User: The target is a transaldolase from Actinomycetes, and the site is a mostly helical patch of its surface.

Target sequence: MGTLVRLPTRPPGPLPGAAADVTLWLDCRRTLPEAVARSRAEAAQTVRDVLPPAAEGAPAGHLTANGTVVAGPVHGPAEFRRLLRGLLSEASAAPAPAPGPQGRPVAVAVEYSIPAVDALVNAGLDRIGGCEAKAMRFRAGVAGAHLLYDMLRRELRSPGWAHASARGIPAPYLLWSTAPCAGPDRGAEYAEQCLFPGTAVALTPAALRTFVERRAVTGPTALDLVEARRVVGILDWFGIRLDTLVGAQAPTTG

Starting minibinder, 90 residues: SSVKEFEDIVATLAALLAAAEAAKAAGDKKAIRRTKRRLKKFILRKLPKLFALSGDEIDKMFSTPDDLVSFIRFLYKFFTKEYKEAKAAQ

Predicted structure:
């Protein structure tokens, strides 16, 4: 394996599902409300959307600043598959696609939390202990991202989604959230590993600054299902079922 | 092909395991250090994406000969299983 040449990553356009650049979003969900405006202003030339903190009296953040609907979060292939099937069912039942701010349908972004997956899996590995389990810490989140990206690509080629597309329903896309985690370096590292074309990456203000400063030469992430499946196989060896992982659930042994 | 790649990995791990077991049995600290270096090179060259570990982190993981032998045996068993499955699928 030779050294990869890094290329600058341009934010992809707002169009879903196309072979576009990676979109960057600002994650302000844990930013103090009084600092949000400054954080947005500082990131304005770099990000295409913002995950705002919860507004008083509003339900948990299902909308971005630009009005994009965020579904999930999902934590593994089984949750994601169920969510995608639900989205297709809703799209197929509707007489017309729901309009967006400009009168056109708005794509749904499906959130996958890289650090939440690692936290769940790392906790399971720590309970097992030993150098073998320790070596697998921080592998699950990125491996899961590869699996979900491949799953979405295949699902969008299905007859169901082809029909939805013909009706003008935009394809859903993945949103990689990189927080909460130990700090801006970890968040930037997650982002650097999940630059899949046609997806969005959400970073806190501090992680975005770090990501931009470190990103001298970074190209898009190449899908690596062999490596992702090896991670799954080793986690299965430890009794950790990445395929059926759900939020707030401890890994299942055996 | 992937079957040949698995064959090569399993052969390398078998040699590393034998060396680690021999070095541990002899109490040979230099042989242990040499085997750790060979394992580190193998991981970084052949399995660079499998573990989220730097070279320094790998060095710290194998503080005892038992840890080194256990880790190599784990890899050997895992890739032997993968090899058998790949061969059966031919």
């Amino acid at each position: 394996m030779g050294t990869l040449v890094r290329l600058p990553t341009r934010p992809p356009g707002p169009l879903p599902g196309a072979a576009a650049d990676v979109t960057l979003w600002l994650d302000c969900r844990r930013t103090l409300p009084e600092a949000v405006a400054r954080s947005r202003a500082e990131a304005a030339q770099t990000v295409r959307d913002v995950l705002p903190p919860a507004a008083e009296g509003a339900p948990a953040g299902h909308l971005t600043a630009n009005g994009t609907v965020v579904a999930g979060p999902v934590h593994g292939p089984a949750e994601f598959r169920r969510l995608l099937r639900g989205l297709l069912s809703e799209a197929s039942a509707a007489p017309a696609p729901a309009p967006g701010p400009q009168g056109r349908p708005v794509a749904v972004a499906v959130e996958y939390s890289i650090p939440a997956v690692d936290a769940l899996v790392n906790a399971g590995l720590d309970r097992i202990g030993g150098c073998e389990a320790k070596a697998m810490r921080f592998r699950a989140g990125v491996a899961g991202a590869h699996l979900l990206y491949d799953m979405l690509r295949r699902e969008l080629r299905s007859p169901g989604w082809a029909h939805a597309s013909a009706r003008g329903i935009p394809a859903p896309y993945l949103l990689w959230s990189t927080a909460p985690c130990a700090g801006p370096d970890r968040g930037a590292e997650y982002a650097e590993q999940c630059l899949f074309p046609g997806t969005a990456v959400a970073l806190t203000p501090a992680a975005l600054r770090t990501f931009v400063e470190r990103r001298a030469v970074t190209g898009p992430t190449a899908l690596d299902l062999v490596e992702a499946r090896r991670v799954v196989g080793i986690l299965d060896w430890f009794g950790i079922r990445l395929d059926t992982l759900v939020g707030a659930q401890a890994p299942t042994t055996g | 092909s992937s079957v040949k790649e698995f064959e090569d990995i399993v052969a390398t791990l078998a040699a590393l395991l034998a060396a680690a077991e021999a070095a541990k049995a002899a109490g040979d600290k230099k042989a242990i250090r040499r085997t750790k270096r060979r394992l580190k090179k193998f991981i970084l060259r052949k399995l660079p994406k499998l573990f989220a570990l730097s070279g320094d982190e790998i060095d710290k993981m194998f503080s005892t000969p038992d840890d080194l032998v256990s880790f190599i045996r784990f890899l050997y068993k895992f890739f032997t299983k993968e090899y058998k499955e790949a061969k059966a699928a031919q």

What lines the site?

Model: One side runs from target Cys131 to Arg139 and the other from Asp224 to Trp237, mixing hydrophobic and charged side chains. Here, residues numbered above 90 are the target's, and the rest are the binder's. Every structure and outcome we discuss is computed, and none comes from an experiment.

User: The first step is Leu47Ile/Ser70Asn/Phe71Tyr. Binder Leu47, in a loop, grazes target Arg230. On helix 4, Ser70 hydrogen-bonds to Glu132, and Phe71 lies against Cys131, Glu132 and Ala135. Tell me if this compromises binding.

Model: Yes, predicted binding is severely compromised, with no reliable bound arrangement. The helix 4 edits may disturb the fit around Glu132, but no single edit can be blamed. The starting design remains the reference, meaning the best so far, on which each step builds.

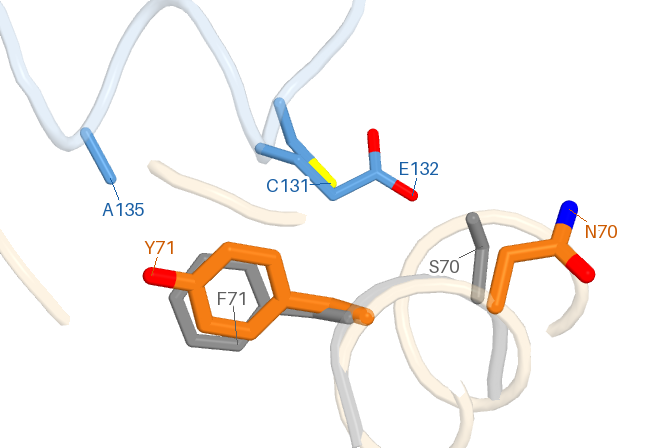
Phe71Tyr and Ser70Asn overlaid on the reference pose by target Cys131, Glu132 and Ala135, with old side chains gray, new ones orange and target residues blue. Each close-up shows one of several predicted models, with close polar atoms joined by dashes; the text goes by what most predictions agree on, which may be fewer bonds.

User: Loop residue Leu50 touches target Arg230, Val231 and Ile234, while its backbone hydrogen-bonds to Arg139 and Glu227. How does Leu50Phe affect the favorability of binding?

Model: Predicted favorability drops sharply, and the binder's placement becomes uncertain. A rigid ring is probably too bulky for the space leucine occupies.

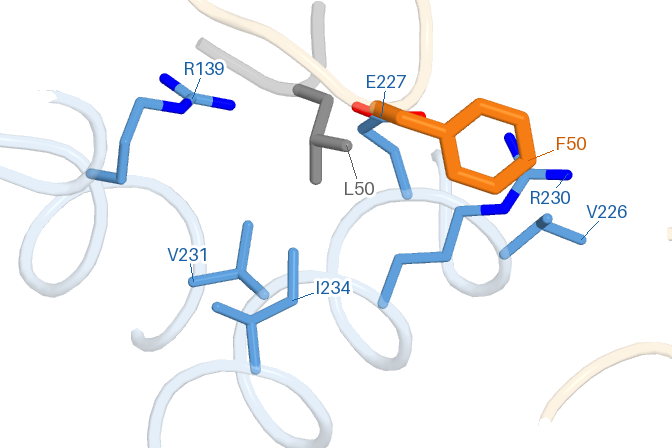
Leu50Phe overlaid on the reference pose, near target Arg139, Glu227, Arg230, Val231 and Ile234.

User: Phe78, on helix 4, rests against target Gly233 and Ile234. Is it correct to say that Phe78Thr outperforms the reference?

Model: No, it is predicted to underperform badly, and no convincing complex emerges. Small, polar threonine likely leaves this hydrophobic patch uncovered, and it suits a helix less well.

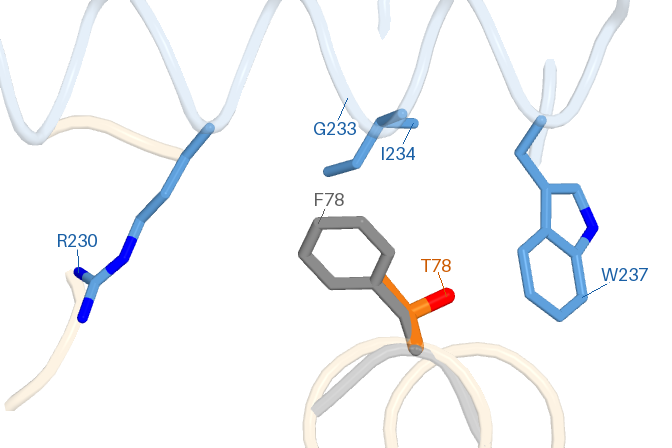
Phe78Thr superimposed on the reference pose, beside target Arg230, Gly233, Ile234 and Trp237.

User: Met61, on helix 3, contacts target Cys131 and Ala135. Would swapping the reference for the Met61Leu variant improve our hit?

Model: Yes, it is a predicted improvement. Leucine keeps both contacts and, being less flexible than methionine, may lose less freedom on settling against them. Met61Leu is carried forward.

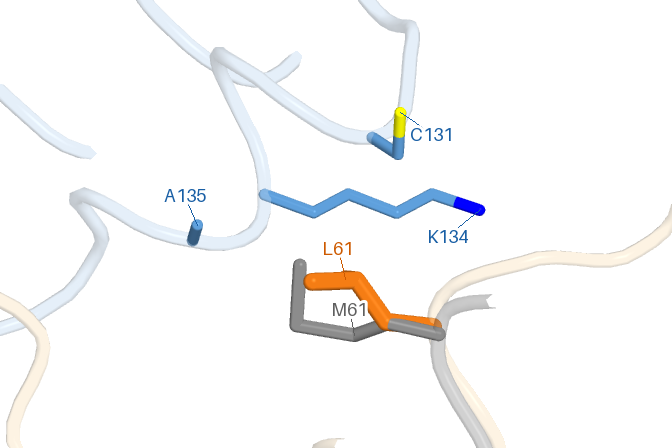
Met61Leu beside target Cys131, Lys134 and Ala135.

User: Lys4, on helix 1, has no lasting contact with the target. In the model, does Lys4Arg tighten or loosen the complex?

Model: Neither; the modelled complex is about as tight as before. Arginine finds no steady partner either and keeps the same charge, which probably explains the tie. The reference keeps Lys4.

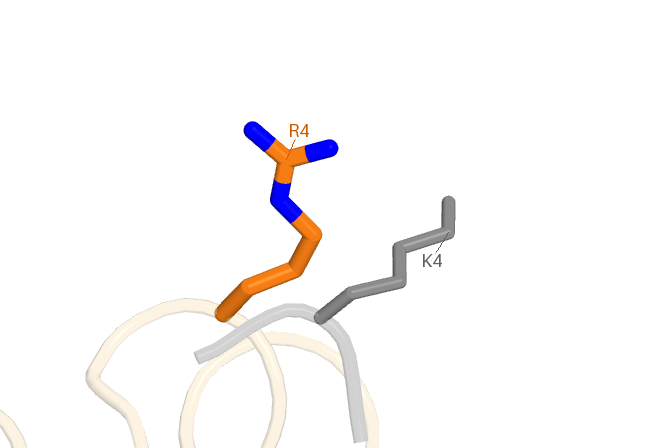
Lys4Arg, with no target residue close enough to draw.

User: Loop residue Phe51 leans on target Ala135 and Met136. Tell me if Phe51Thr compromises binding.

Model: Yes, predicted binding suffers greatly, and the new contacts cannot be assigned with confidence. A small side chain bearing a hydroxyl is likely a poor match for these nonpolar neighbors.

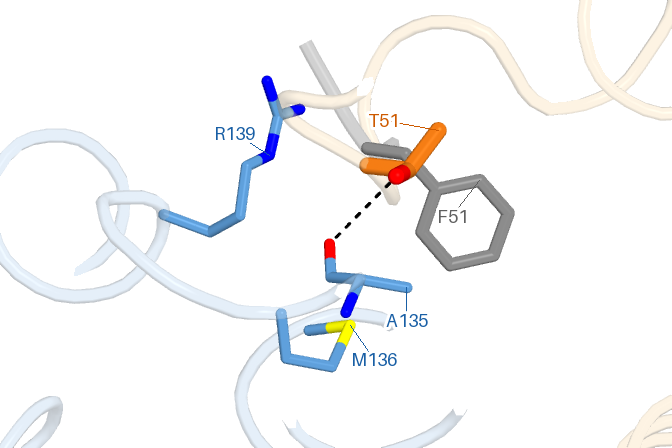
Phe51Thr near target Ala135, Met136 and Arg139.

User: Take Phe51Ile/Asp67Met/Phe78Ile. Phe51 touches target Ala135 and Met136, Asp67 on helix 4 brushes Cys131, and Phe78 now meets Arg230, Gly233 and Ile234. What happens to the favorability of binding?

Model: It falls steeply in the prediction, with no dependable docking. Isoleucine branches close to the backbone and may fit poorly at 78, or losing Asp67 may matter, but this step cannot separate the three edits.

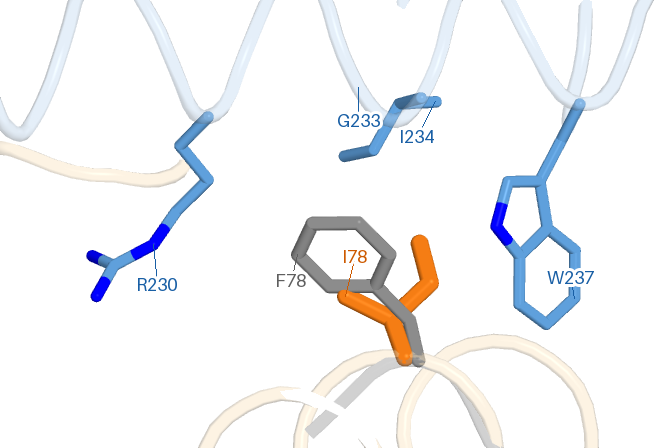
Phe78Ile placed on the reference pose, with target Arg230, Gly233, Ile234 and Trp237.

User: Consider Lys49Tyr/Phe71His/Phe74Tyr. Loop residue Lys49 forms a salt bridge with target Asp224, touches Glu227 and hydrogen-bonds through its backbone to Arg139. Phe71 covers Cys131, Glu132 and Ala135, while Phe74, also on helix 4, meets Glu132, Ile234, Trp237 and Phe238. Does this variant outperform the reference?

Model: No, it is computed to fall far short, without a well-defined bound position. It removes a charge pair and makes two contacting rings more polar, any of which could be responsible.

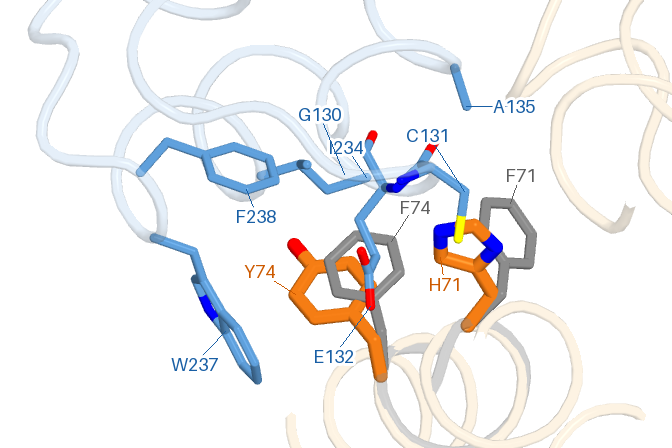
Phe74Tyr and Phe71His overlaid on the reference pose, near target Cys131, Glu132, Ala135, Ile234, Trp237 and Phe238.

User: Loop residue Ala52 sits against target Arg139. Would adopting Ala52Pro improve our hit?

Model: Yes, predicted binding improves. Proline still meets Arg139; elsewhere, binder Asp67 settles against Cys131 and Leu50 loses its contact with Arg230. Proline restricts the backbone, so it may hold the loop in a shape suited to binding. Ala52Pro joins Met61Leu in the reference.

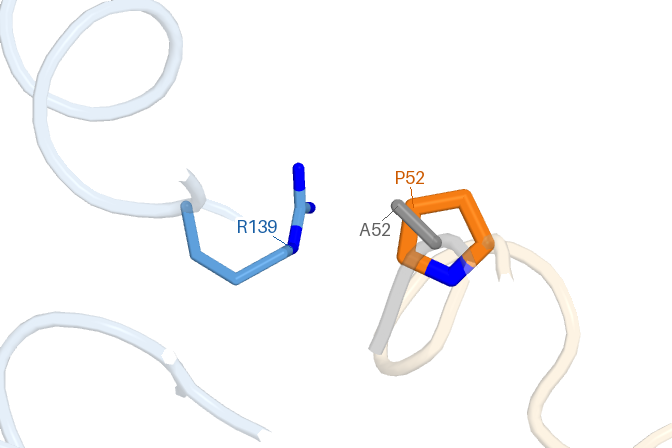
Ala52Pro beside target Arg139.

User: Phe74 sits among target Glu132, Ile234, Trp237 and Phe238. Does Phe74Met tighten or loosen the modelled complex?

Model: It loosens the modelled complex greatly, leaving no trustworthy orientation. Methionine is hydrophobic too, so this spot, with its aromatic neighbors, probably needs the broad, flat shape of a ring.

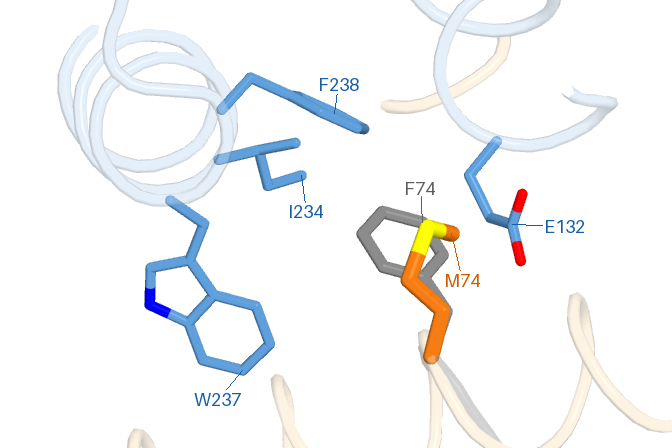
Phe74Met superimposed on the reference pose, among target Glu132, Ile234, Trp237 and Phe238.

User: Leu50 now touches target Ile234 and retains its backbone hydrogen bonds to Arg139 and Glu227. Tell me if Leu50Tyr compromises binding.

Model: Yes, expected binding is far weaker, and the model cannot place the binder reliably. Tyrosine echoes phenylalanine here, suggesting that large rings crowd this position and may displace the loop's backbone.

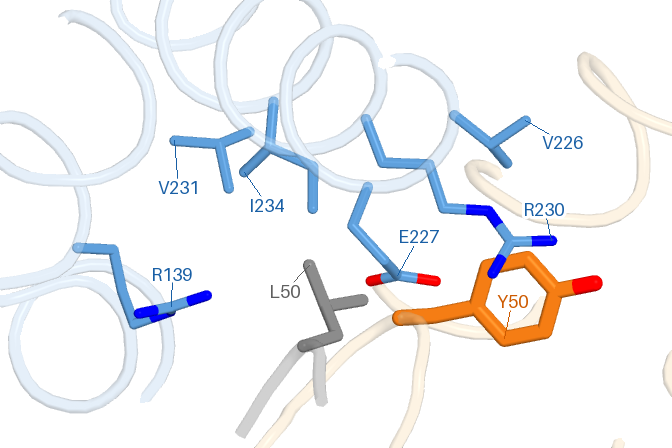
Leu50Tyr placed on the reference pose, near target Arg139, Glu227, Arg230, Val231 and Ile234.

User: Loop residue Phe62 touches target Cys131 in the starting design but has no steady contact in the reference. How does Phe62Leu affect the favorability of binding?

Model: Predicted favorability goes up. Leucine makes contact with Cys131, perhaps because a smaller hydrophobic side chain tucks in more easily beside Leu61. Phe62Leu enters the reference.

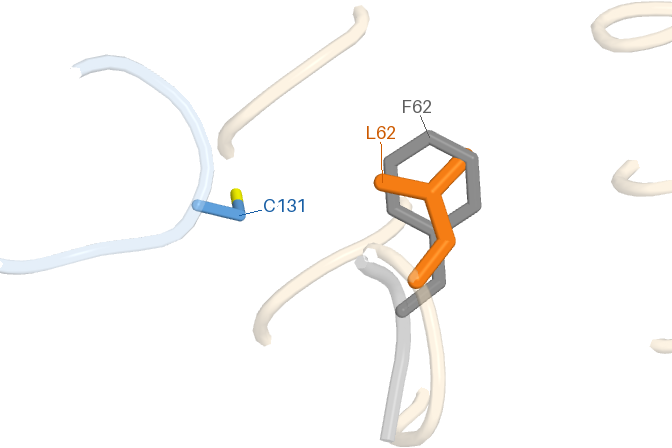
Phe62Leu next to target Cys131.

User: Asp67 also rests on target Cys131. Is it fair to say that Asp67Gln outperforms the reference?

Model: No, it underperforms by a wide margin in the prediction, and no clear binding mode remains. The Cys131 contact alone does not explain so large a loss. Aspartate's short, charged side chain may help organize this part of helix 4.

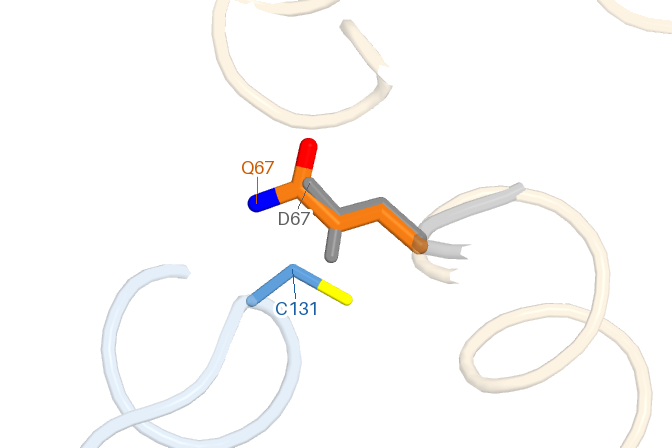
Asp67Gln overlaid on the reference pose, beside target Cys131.

User: Glu5, on helix 1, forms a salt bridge with target Arg230 in the starting design but now has no stable partner on the target. Would switching to Glu5Asp improve our hit?

Model: No, it is predicted to be a lateral change. Aspartate makes no persistent contact either, so shortening the side chain presumably costs little. Glu5 stays.

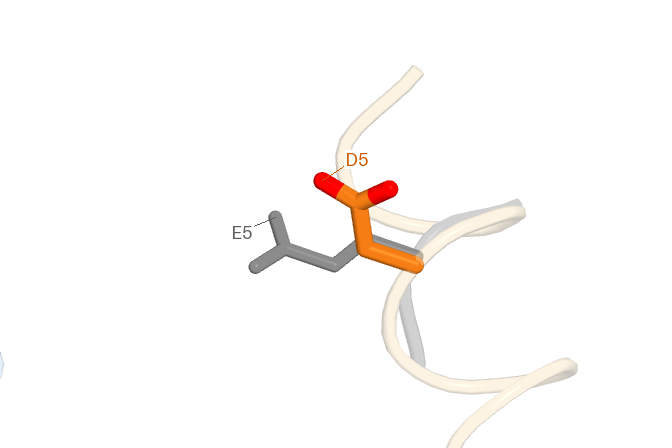
Glu5Asp, with no target residue near enough to show.

User: Now take Ser70Asn/Phe74Ile/Phe79Gln, all on helix 4. Ser70 hydrogen-bonds to target Glu132, Phe74 contacts Glu132, Ile234, Trp237 and Phe238, and Phe79 lies against Arg230. Does the complex tighten or loosen?

Model: The modelled complex loosens drastically, and its geometry becomes unreliable. Losing the Phe74 ring could suffice, given Phe74Met. Ser70Asn appears in two large setbacks but never alone, so its share is unknown, as is that of Phe79Gln.

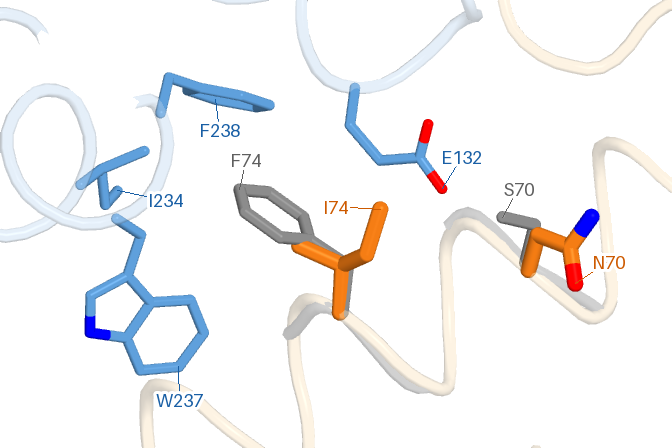
Phe74Ile and Ser70Asn superimposed on the reference pose, with target Glu132, Ile234, Trp237 and Phe238.

User: Phe51 touches target Ala135 and Met136, Lys77 on helix 4 lies against Trp237, and Phe78 now contacts Arg230, Gly233, Ile234 and Trp237. Tell me if Phe51Ile/Lys77Met/Phe78Leu compromises binding.

Model: It doesn't; it strengthens predicted binding, and all three edits are carried forward. Ile51 only grazes Met136, and Met77 just brushes Trp237. Leu78 keeps Arg230, Ile234 and Trp237, while binder Leu50 gains Met136 and regains Arg230. Trimming two rings while staying hydrophobic may let the binder seat better, though no edit earns the credit alone. Since Phe51Ile is tolerated here, its earlier setback more likely involves Asp67Met or Phe78Ile, although the reference differs.

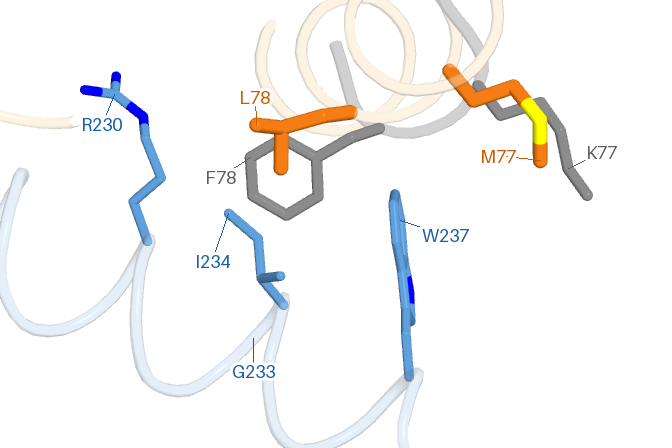
Phe78Leu and Lys77Met beside target Arg230, Gly233, Ile234 and Trp237.

User: Loop residue Thr64 makes no consistent contact with the target. How does Thr64Ser affect the favorability of binding?

Model: Predicted favorability is essentially unaffected. Serine does not engage the target steadily either, so the lost methyl group probably matters little. The reference keeps Thr64.

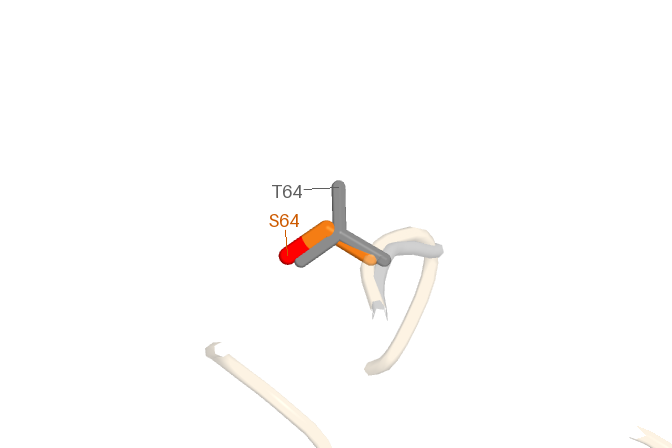
Thr64Ser, with no target residue within drawing range.

User: Which design comes out best overall?

Model: The one carrying Phe51Ile/Ala52Pro/Met61Leu/Phe62Leu/Lys77Met/Phe78Leu. It is predicted to bind far better than the starting design, and its interface is modelled with confidence.

Its sequence is: SSVKEFEDIVATLAALLAAAEAAKAAGDKKAIRRTKRRLKKFILRKLPKLIPLSGDEIDKLLSTPDDLVSFIRFLYMLFTKEYKEAKAAQ

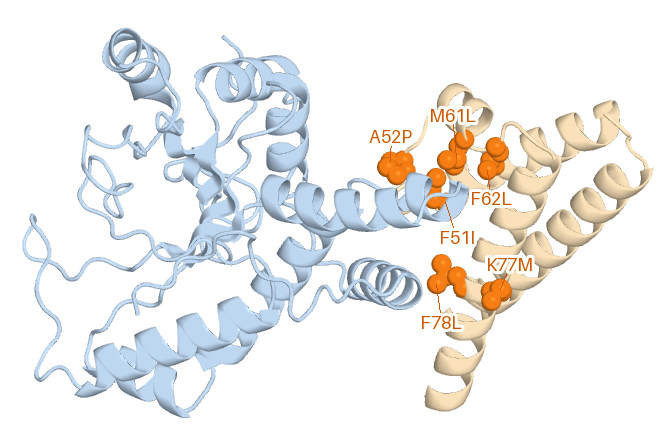
The whole final complex, with the target pale blue, the binder pale orange and side chains that differ from the start as orange spheres.

User: What does this target want from a binder?

Model: The predictions favor closely fitted hydrophobic side chains across both sides of the site. Around target Cys131 and Ala135, that means leucines at binder positions 61 and 62, alongside Phe71. Against Ile234 and Trp237, it means phenylalanine at 74 and a sizeable nonpolar residue such as leucine at 78. In the loop, they favor leucine at 50, a hydrophobic residue at 51 and proline at 52, beside Arg139.

Polar contacts complete the modelled interface: binder Lys49 pairs with target Asp224, Ser70 hydrogen-bonds to Glu132, and Glu82 forms a salt bridge with Arg230, which Phe79 also touches. No step isolates the value of these contacts, or that of Phe71.

The predictions argue against large rings at 50, threonine at 51 or 78, glutamine in place of Asp67, and giving up the ring at 74. Conservative edits at positions without steady contacts, such as 4, 5 and 64, make little predicted difference.